Side-chain replacements in a minibinder against a Lentzea DUF4375 protein

The starting design is a 65-residue minibinder with two helices, both lying against its target, a DUF4375 domain-containing protein from Lentzea. Every structure and binding effect described here is predicted by computation, not measured.

Target sequence: MSPDLRDRLLRLNLDHADGTIDPEQVVWLACDLLIAGLDSPALQELAGESPARLTKREAGALVNQVLVELGVTLMTEEEADWYLGRETARKILAGAPRTEWKNATWRITTRVNDEYDGVYAAFNTYEYDPEPFRGYVREYLRLAEERLTRW

Starting design: PLSEKEWKKIHEAVEEEIGSILDTLSKALGDVVRKKEGRKAWRRFAKGVIKESKKILNELEDADR

The predicted pose of the binder on its target:
């Protein structure tokens, strides 16, 4: 399987676990996967759906079935939370502008379970104290990397 | 019916407004959300609000299709 297809399947898995599937996009993705040589009954069914009429609920059910039939380990909701938080943390540390830090803070703090004690401090530092804020984001990133051994 | 672009804008606007509300509430609650039990309750509340709003918007979008 090409790295590109693996990345697209990973994104599909993530979006399914997060409840953010776009029905039109997944119909076209299913077509691309068939063209690339992947095949399953659910994949054929999904590729045959109307992109304009498929509901998110229907798309989610078909995507779940596609992933299972292709032998892809389903990401849990908790793993999806950590994965999206890690992406956000990486963007901040890579230099995302400070105007994005408020939204990044609530995304990180609502996507961790029990082990990040910096949530209050992160909310109090993102506007005025950039180095302490980056410190809290680095701590979060370390925890996320520990949790995401297979992602 | 609303277009896919219009639904995406609605999802983004709701996320932004929820984030602002959560930020404001966290600051107003201050010490309440600093203590261990308060932090756990706050995270549960904030996570619940975001997840339920996503579910509701998905259901509304599906109903509109």
């Amino acid at each position: 399987m090409s790295p590109d297809l693996r990345d697209r399947l990973l994104r599909l898995n993530l979006d399914h676990a997060d409840g953010t599937i776009d029905p039109e996009q997944v119909v076209w993705l299913a077509c691309d996967l068939l063209i690339a040589g992947l095949d399953s009954p659910a994949l054929q069914e999904l590729a045959g759906e109307s992109p304009a009429r498929l509901t998110k609920r229907e798309a989610g059910a078909l995507v779940n079935q596609v992933l299972v039939e292709l032998g892809v380990t389903l990401m849990t909701e908790e793993e999806a939370d950590w994965y999206l938080g890690r992406e956000t943390a990486r963007k901040i540390l890579a230099g995302a502008p400070r105007t994005e830090w408020k939204n990044a803070t609530w995304r990180i703090t609502t996507r961790v379970n029990d082990e990040y004690d910096g949530v209050y401090a992160a909310f109090n530092t993102y506007e005025y104290d950039p180095e302490p804020f980056r410190g809290y984001v680095r701590e979060y990133l370390r925890l996320a990397e520990e949790r995401l051994t297979r992602w | 019916p609303l277009s896919e672009k219009e639904w995406k804008k609605i999802h983004e606007a709701v996320e932004e407004e929820i984030g602002s509300i959560l930020d404001t509430l966290s600051k107003a609650l201050g010490d309440v959300v600093r203590k261990k039990e308060g932090r756990k309750a706050w995270r549960r509340f904030a996570k619940g609000v975001i997840k339920e709003s996503k579910k509701i918007l998905n259901e509304l979008e599906d109903a509109d299709r």

The binder's first helix runs past target Arg107, Lys102 and Phe123. Its second helix presents basic side chains to target Asp117, Asp114, Glu77, Asp81 and Asp18, then ends beside target Thr55, Lys56 and Arg57. Each variant carries one replacement in the binder and is compared with the working design, the best design up to that point.

With aspartate 62 changed to alanine, the predicted affinity for the target falls. Asp62, near the end of the second helix, rests against target Thr55 and Lys56 and hydrogen-bonds to the backbone of Lys56 and Arg57. Alanine's side chain cannot form such bonds, which may be why the variant has no reliable placement on the target.

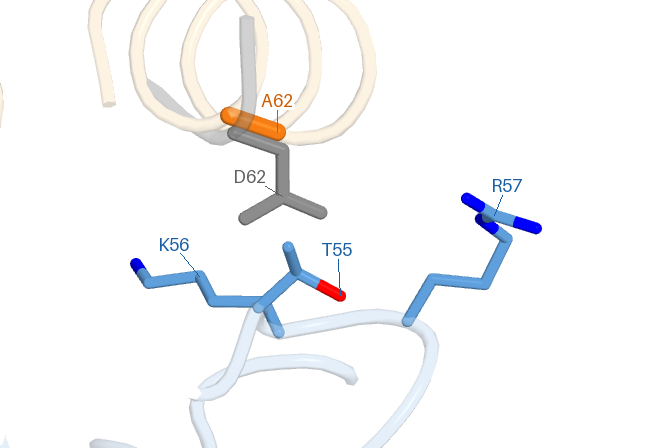
Aspartate 62 (gray) to alanine (orange), overlaid on the earlier pose, with target Thr55, Lys56 and Arg57 in blue. The close-ups each come from a single predicted structure, whose polar contacts are dashed; the description keeps to bonds found in a majority of the models.

Arginine 43 to valine is predicted to be an affinity-neutral change. Arg43, in the second helix, forms a salt bridge with target Asp114 and bonds to the backbone of Asn113 and Tyr116, whereas valine only grazes target Thr109. The arginine's contacts thus appear dispensable, but without a gain the replacement is not kept.

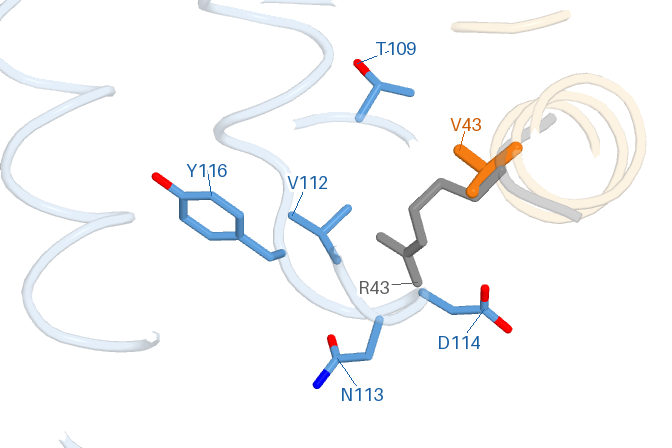
Arginine 43 to valine, with target Thr109, Val112, Asn113, Asp114 and Tyr116.

The next replacement is lysine 9 to glutamate, and computed affinity is maintained. Neither side chain makes lasting contact with the target from this first-helix position. The salt bridge from binder Arg43 to target Asp114 disappears at no evident cost, and the working design is unchanged.

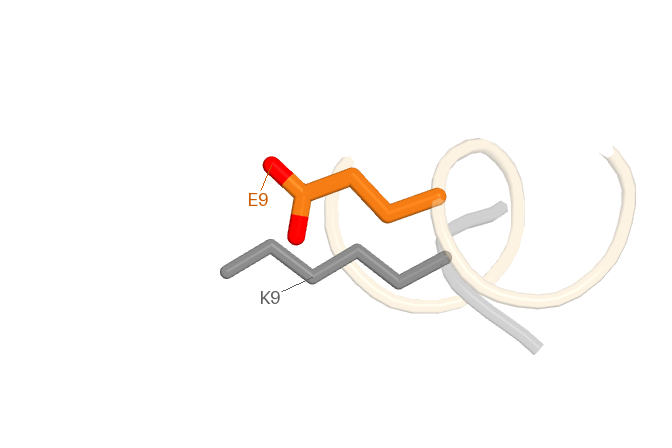
Lysine 9 to glutamate, with no target residue near enough to show.

For glutamate 4 to aspartate, the affinity prediction is flat. Glu4, early in the first helix, lies near the like charge of target Asp22, and the shorter aspartate lies near both Asp22 and Glu24. Exchanging one acid for another presumably preserves the repulsion. Glu4 stays.

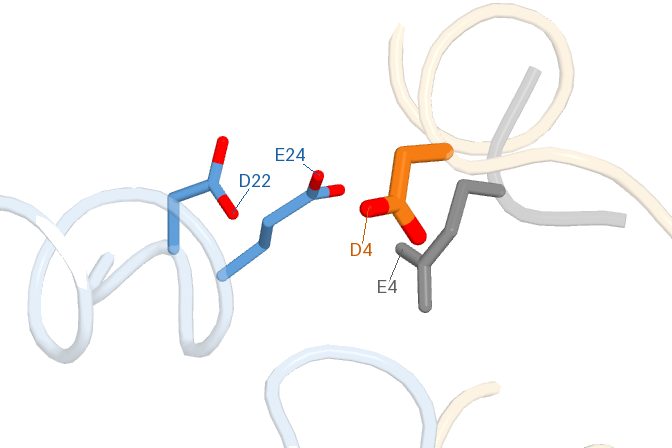
Glutamate 4 to aspartate, with target Asp22 and Glu24.

When aspartate 62 is changed to leucine, modelled affinity drops. Leucine is close to aspartate in size but offers no hydrogen-bonding group to the backbone of target Lys56 and Arg57. The variant cannot be placed with confidence, suggesting that hydrophobic bulk is no substitute for the carboxylate.

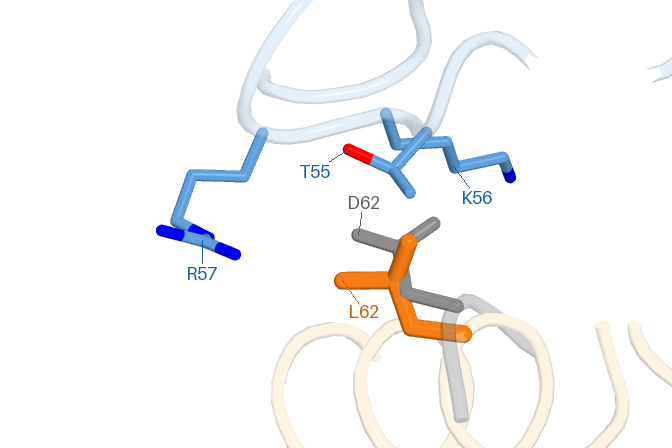
Aspartate 62 to leucine, overlaid on the earlier pose, with target Thr55, Lys56 and Arg57.

Asparagine 58 to leucine is computed to be an affinity-reducing change. Asn58, one helical turn before Asp62, hydrogen-bonds to the backbone of target Gly19 and to Lys56, against which it also rests. The leucine variant has no dependable binding position, plausibly because those polar links are gone.

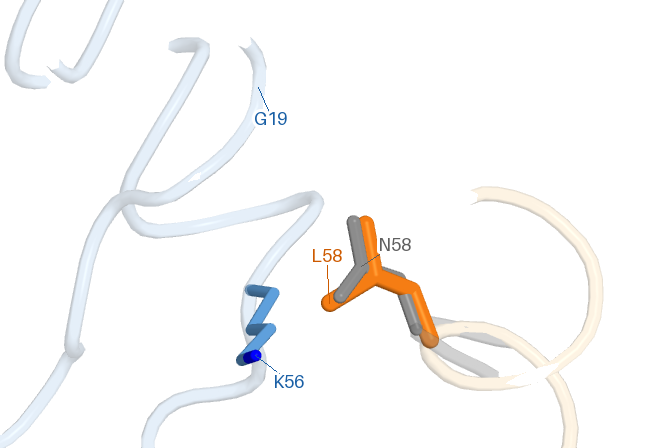
Asparagine 58 to leucine, overlaid on the earlier pose, with target Gly19 and Lys56.

Glycine 30 to alanine leaves the expected affinity about where it was. Gly30, in the loop between the binder's helices, has no stable target contact, and the added methyl group only brushes target Tyr120. The starting design remains the working design.

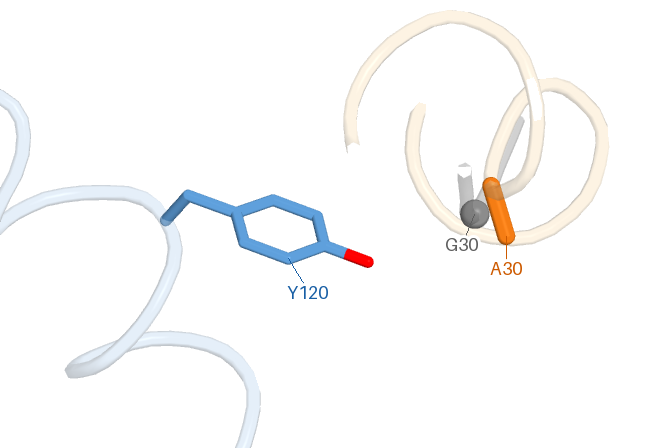
Glycine 30 to alanine, with target Tyr120.

For asparagine 58 to histidine, predicted affinity is down. Histidine can form hydrogen bonds, but its larger ring may not fit where the amide links target Gly19 and Lys56. The variant's placement is too uncertain to confirm this, and Asn58 is retained.

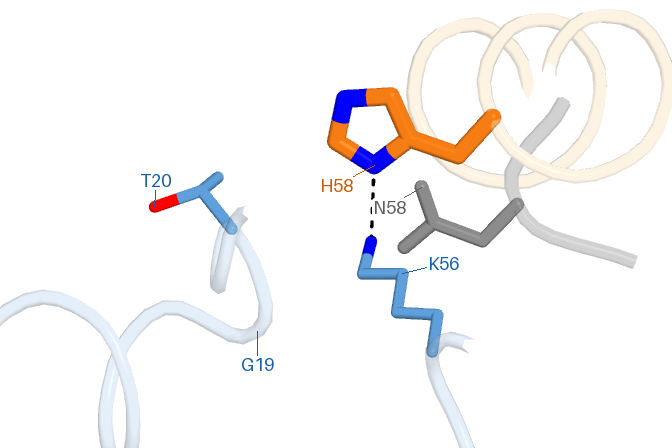
Asparagine 58 to histidine, with target Gly19, Thr20 and Lys56.

With glutamate 4 changed to tyrosine, the computed affinity rises. Tyrosine lies against target Asp22, where glutamate brought a like charge, although binder Arg65 loses its bond to the backbone of target Pro51. The gain probably reflects relief of repulsion, added ring packing or both, neither of which aspartate could offer. This variant becomes the working design.

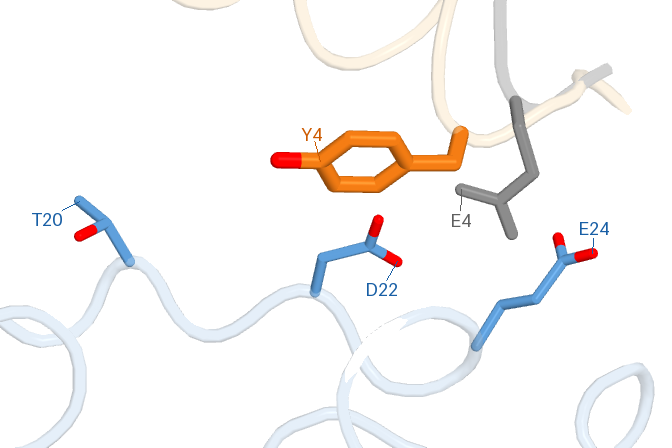
Glutamate 4 to tyrosine, with target Thr20, Asp22 and Glu24.

Arginine 65 to aspartate is predicted to reduce affinity. The binder's terminal arginine hydrogen-bonds to the backbone of target Leu54, while aspartate settles against Thr55 and the binder shifts. New packing on target Ile21 and Trp106 apparently fails to offset the losses, which include the salt bridges to target Arg107 and Glu77. Arg65 stays.

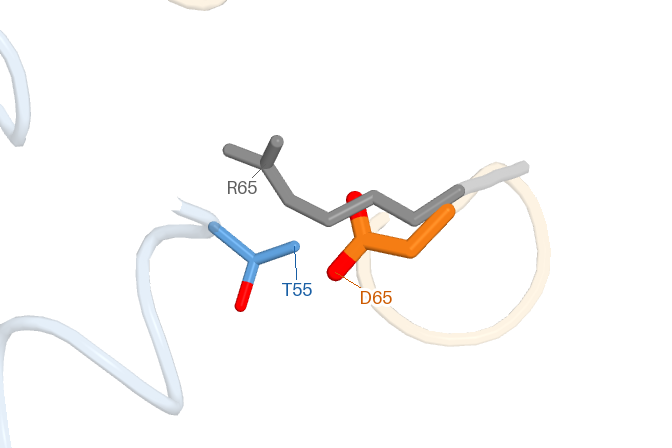
Arginine 65 to aspartate, with the earlier binder overlaid on the new pose beside target Thr55.

Next is aspartate 62 to glutamine, and modelled affinity worsens greatly. Glutamine is polar, but it is longer than aspartate and uncharged, and no trustworthy complex emerges. Polarity alone seems insufficient to engage the backbone of target Lys56 and Arg57.

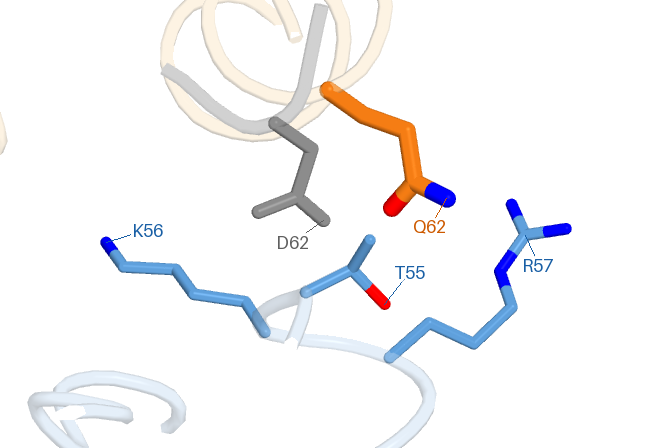
Aspartate 62 to glutamine, with target Thr55, Lys56 and Arg57.

For aspartate 62 to threonine, the affinity prediction is sharply down, and the binding position is again unresolved. Target Lys56 and Arg57 begin a helix, where exposed backbone amides typically favor a negatively charged partner. Threonine's neutral hydroxyl is probably a poor stand-in, and the working design keeps Asp62.

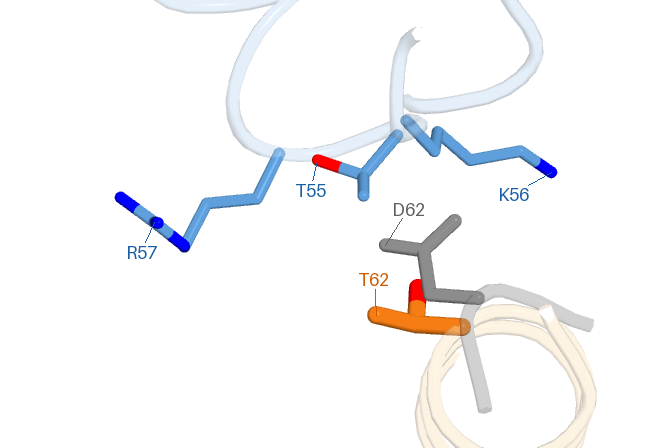
Aspartate 62 to threonine, with target Thr55, Lys56 and Arg57.

Once isoleucine 50 is changed to valine, predicted affinity increases. Both side chains sit against target Thr110 from the middle of the second helix, so the local contact does not explain the gain. Elsewhere, a hydrogen bond to target Trp106 passes from the backbone of binder Gly19 to binder Asp23, and binder Ser26 gains packing against target Phe123. The smaller residue may let the helices settle differently. Val50 joins Tyr4 in the working design.

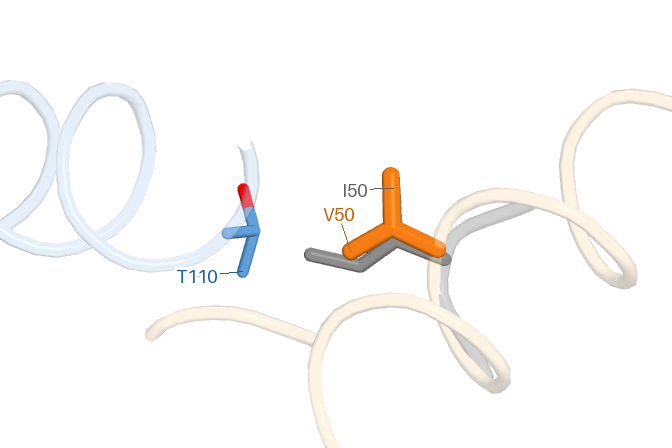
Isoleucine 50 to valine, with target Thr110.

Valine 33 to alanine is an affinity-neutral change in the prediction. Val33, in the binder's connecting loop, only skims target Tyr120, and alanine makes no persistent contact. That light touch seems to contribute little, and the replacement is not carried forward.

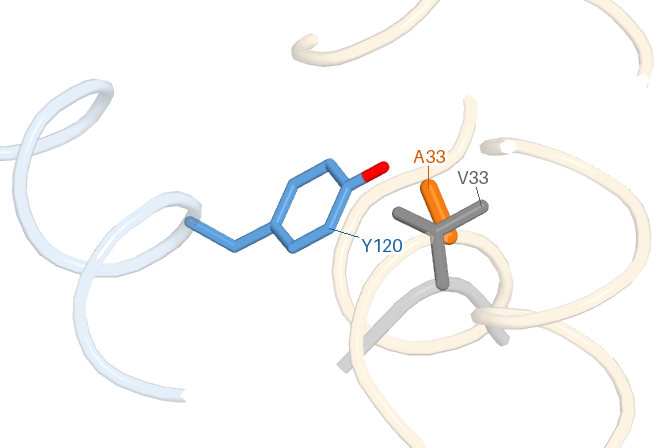
Valine 33 to alanine, with target Tyr120.

Histidine 11 to tyrosine worsens the expected affinity. His11, in the first helix, scarcely reaches target Lys56, whereas tyrosine presses against it and forms a hydrogen bond. Meanwhile, binder Lys47 loses its bond to the backbone of target Val112. These contacts do not clearly explain the decline, though tyrosine may disturb a lysine already engaged by the second helix. His11 is retained.

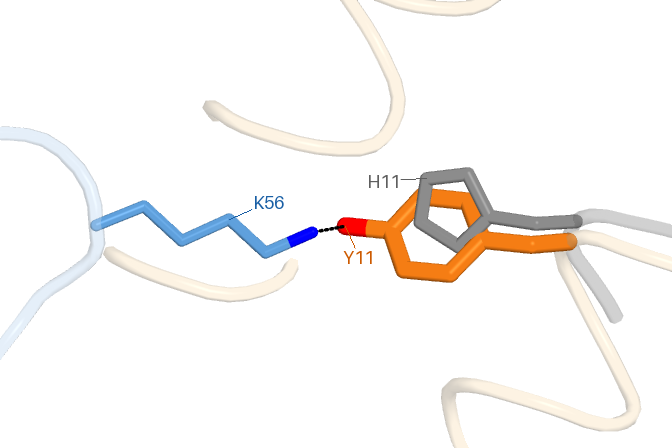
Histidine 11 to tyrosine, with target Lys56.

For asparagine 58 to serine, computed affinity is lower. Serine makes only glancing contact with target Gly19 and Lys56, without the amide's hydrogen bonds, and the bond from binder Lys47 to target Val112 is also lost. Together with leucine and histidine, this suggests that the site needs both the reach and the bonding pattern of asparagine.

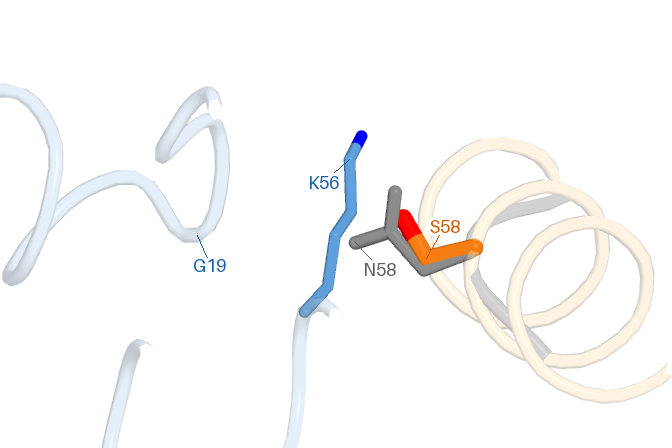
Asparagine 58 to serine, with target Gly19 and Lys56.

With valine 33 changed to isoleucine, modelled affinity holds steady. The larger side chain still has only marginal contact with target Tyr120. A salt bridge appears between binder Lys47 and target Asp81 without evident benefit, so Val33 stays.

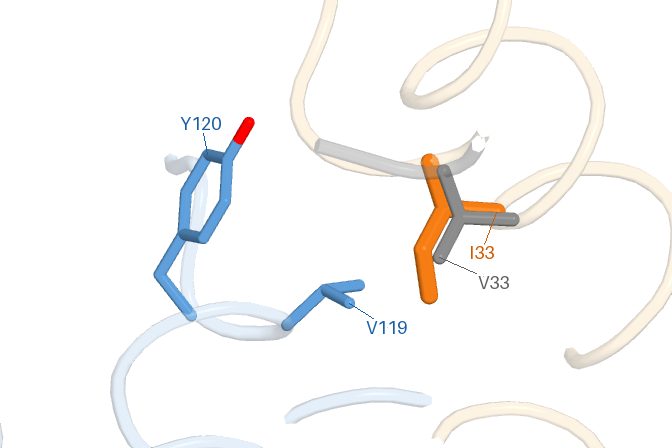
Valine 33 to isoleucine, with target Val119 and Tyr120.

Aspartate 62 to glycine is predicted to be a strongly affinity-reducing change. Glycine removes the side chain that meets target Thr55, Lys56 and Arg57, and may also loosen the end of the binder's helix. The variant has no well-defined position on the target and is set aside.

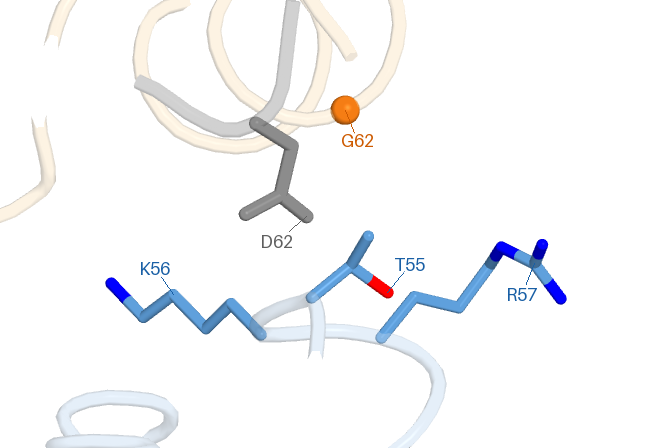
Aspartate 62 to glycine, with target Thr55, Lys56 and Arg57.

The next replacement is binder glycine 19 to phenylalanine, and predicted affinity improves greatly. Glycine, midway along the first helix, hardly meets target Trp106, while the phenyl ring lies against Asn103, Trp106 and Arg107. Binder Tyr4 also gains contact with target Ala52, binder Lys47 trades its bond to target Val112 for a salt bridge with Asp81, and binder Arg65 releases target Leu54. The likeliest source of the gain is the ring covering surface that glycine left open. Phe19 is kept.

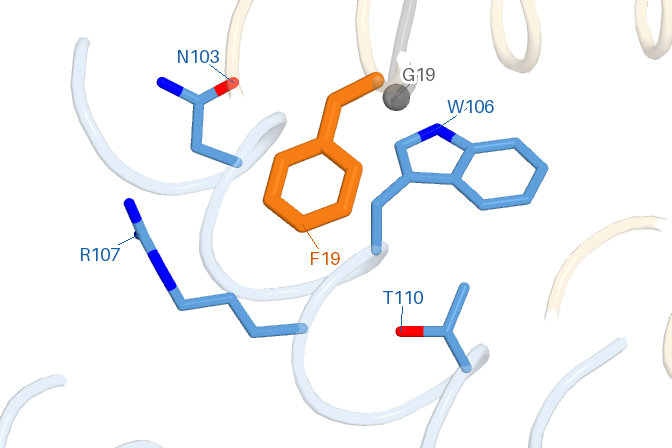
Glycine 19 to phenylalanine, with target Asn103, Trp106, Arg107 and Thr110.

The best design overall combines Tyr4, Phe19 and Val50. Its predicted binding is far better than that of the starting design, and its interface is modelled with confidence.

Final design: PLSYKEWKKIHEAVEEEIFSILDTLSKALGDVVRKKEGRKAWRRFAKGVVKESKKILNELEDADR

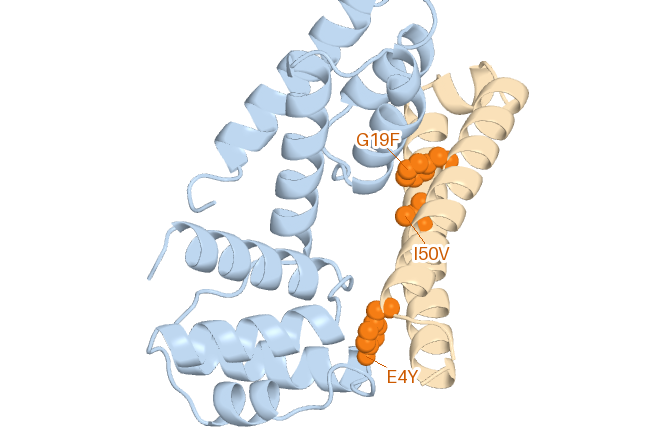
The final complex, with the target in pale blue, the binder in pale orange and the side chains that differ from the start as orange spheres.

For this target, the predictions favor a binder with precise polar contacts at the end of its second helix. Aspartate at position 62 engages the backbone of target Lys56 and Arg57, and asparagine at 58 links target Gly19 and Lys56. Every alternative tried at either position fares worse, whether small, hydrophobic or polar. On the first helix, the predictions favor aromatic side chains: phenylalanine at 19 against target Asn103, Trp106 and Arg107, and tyrosine at 4, which in the final design rests against target Pro23, Glu24 and Ala52 and bonds to the backbone of Pro51 and Leu54. At binder position 50, valine is preferred to isoleucine beside target Thr110.

The predictions argue against an acid at binder position 4, near target Asp22 and Glu24, and against aspartate at 65 or tyrosine at 11. Positions 9, 30, 33 and 43 tolerate the replacements tried, with little change in expected affinity.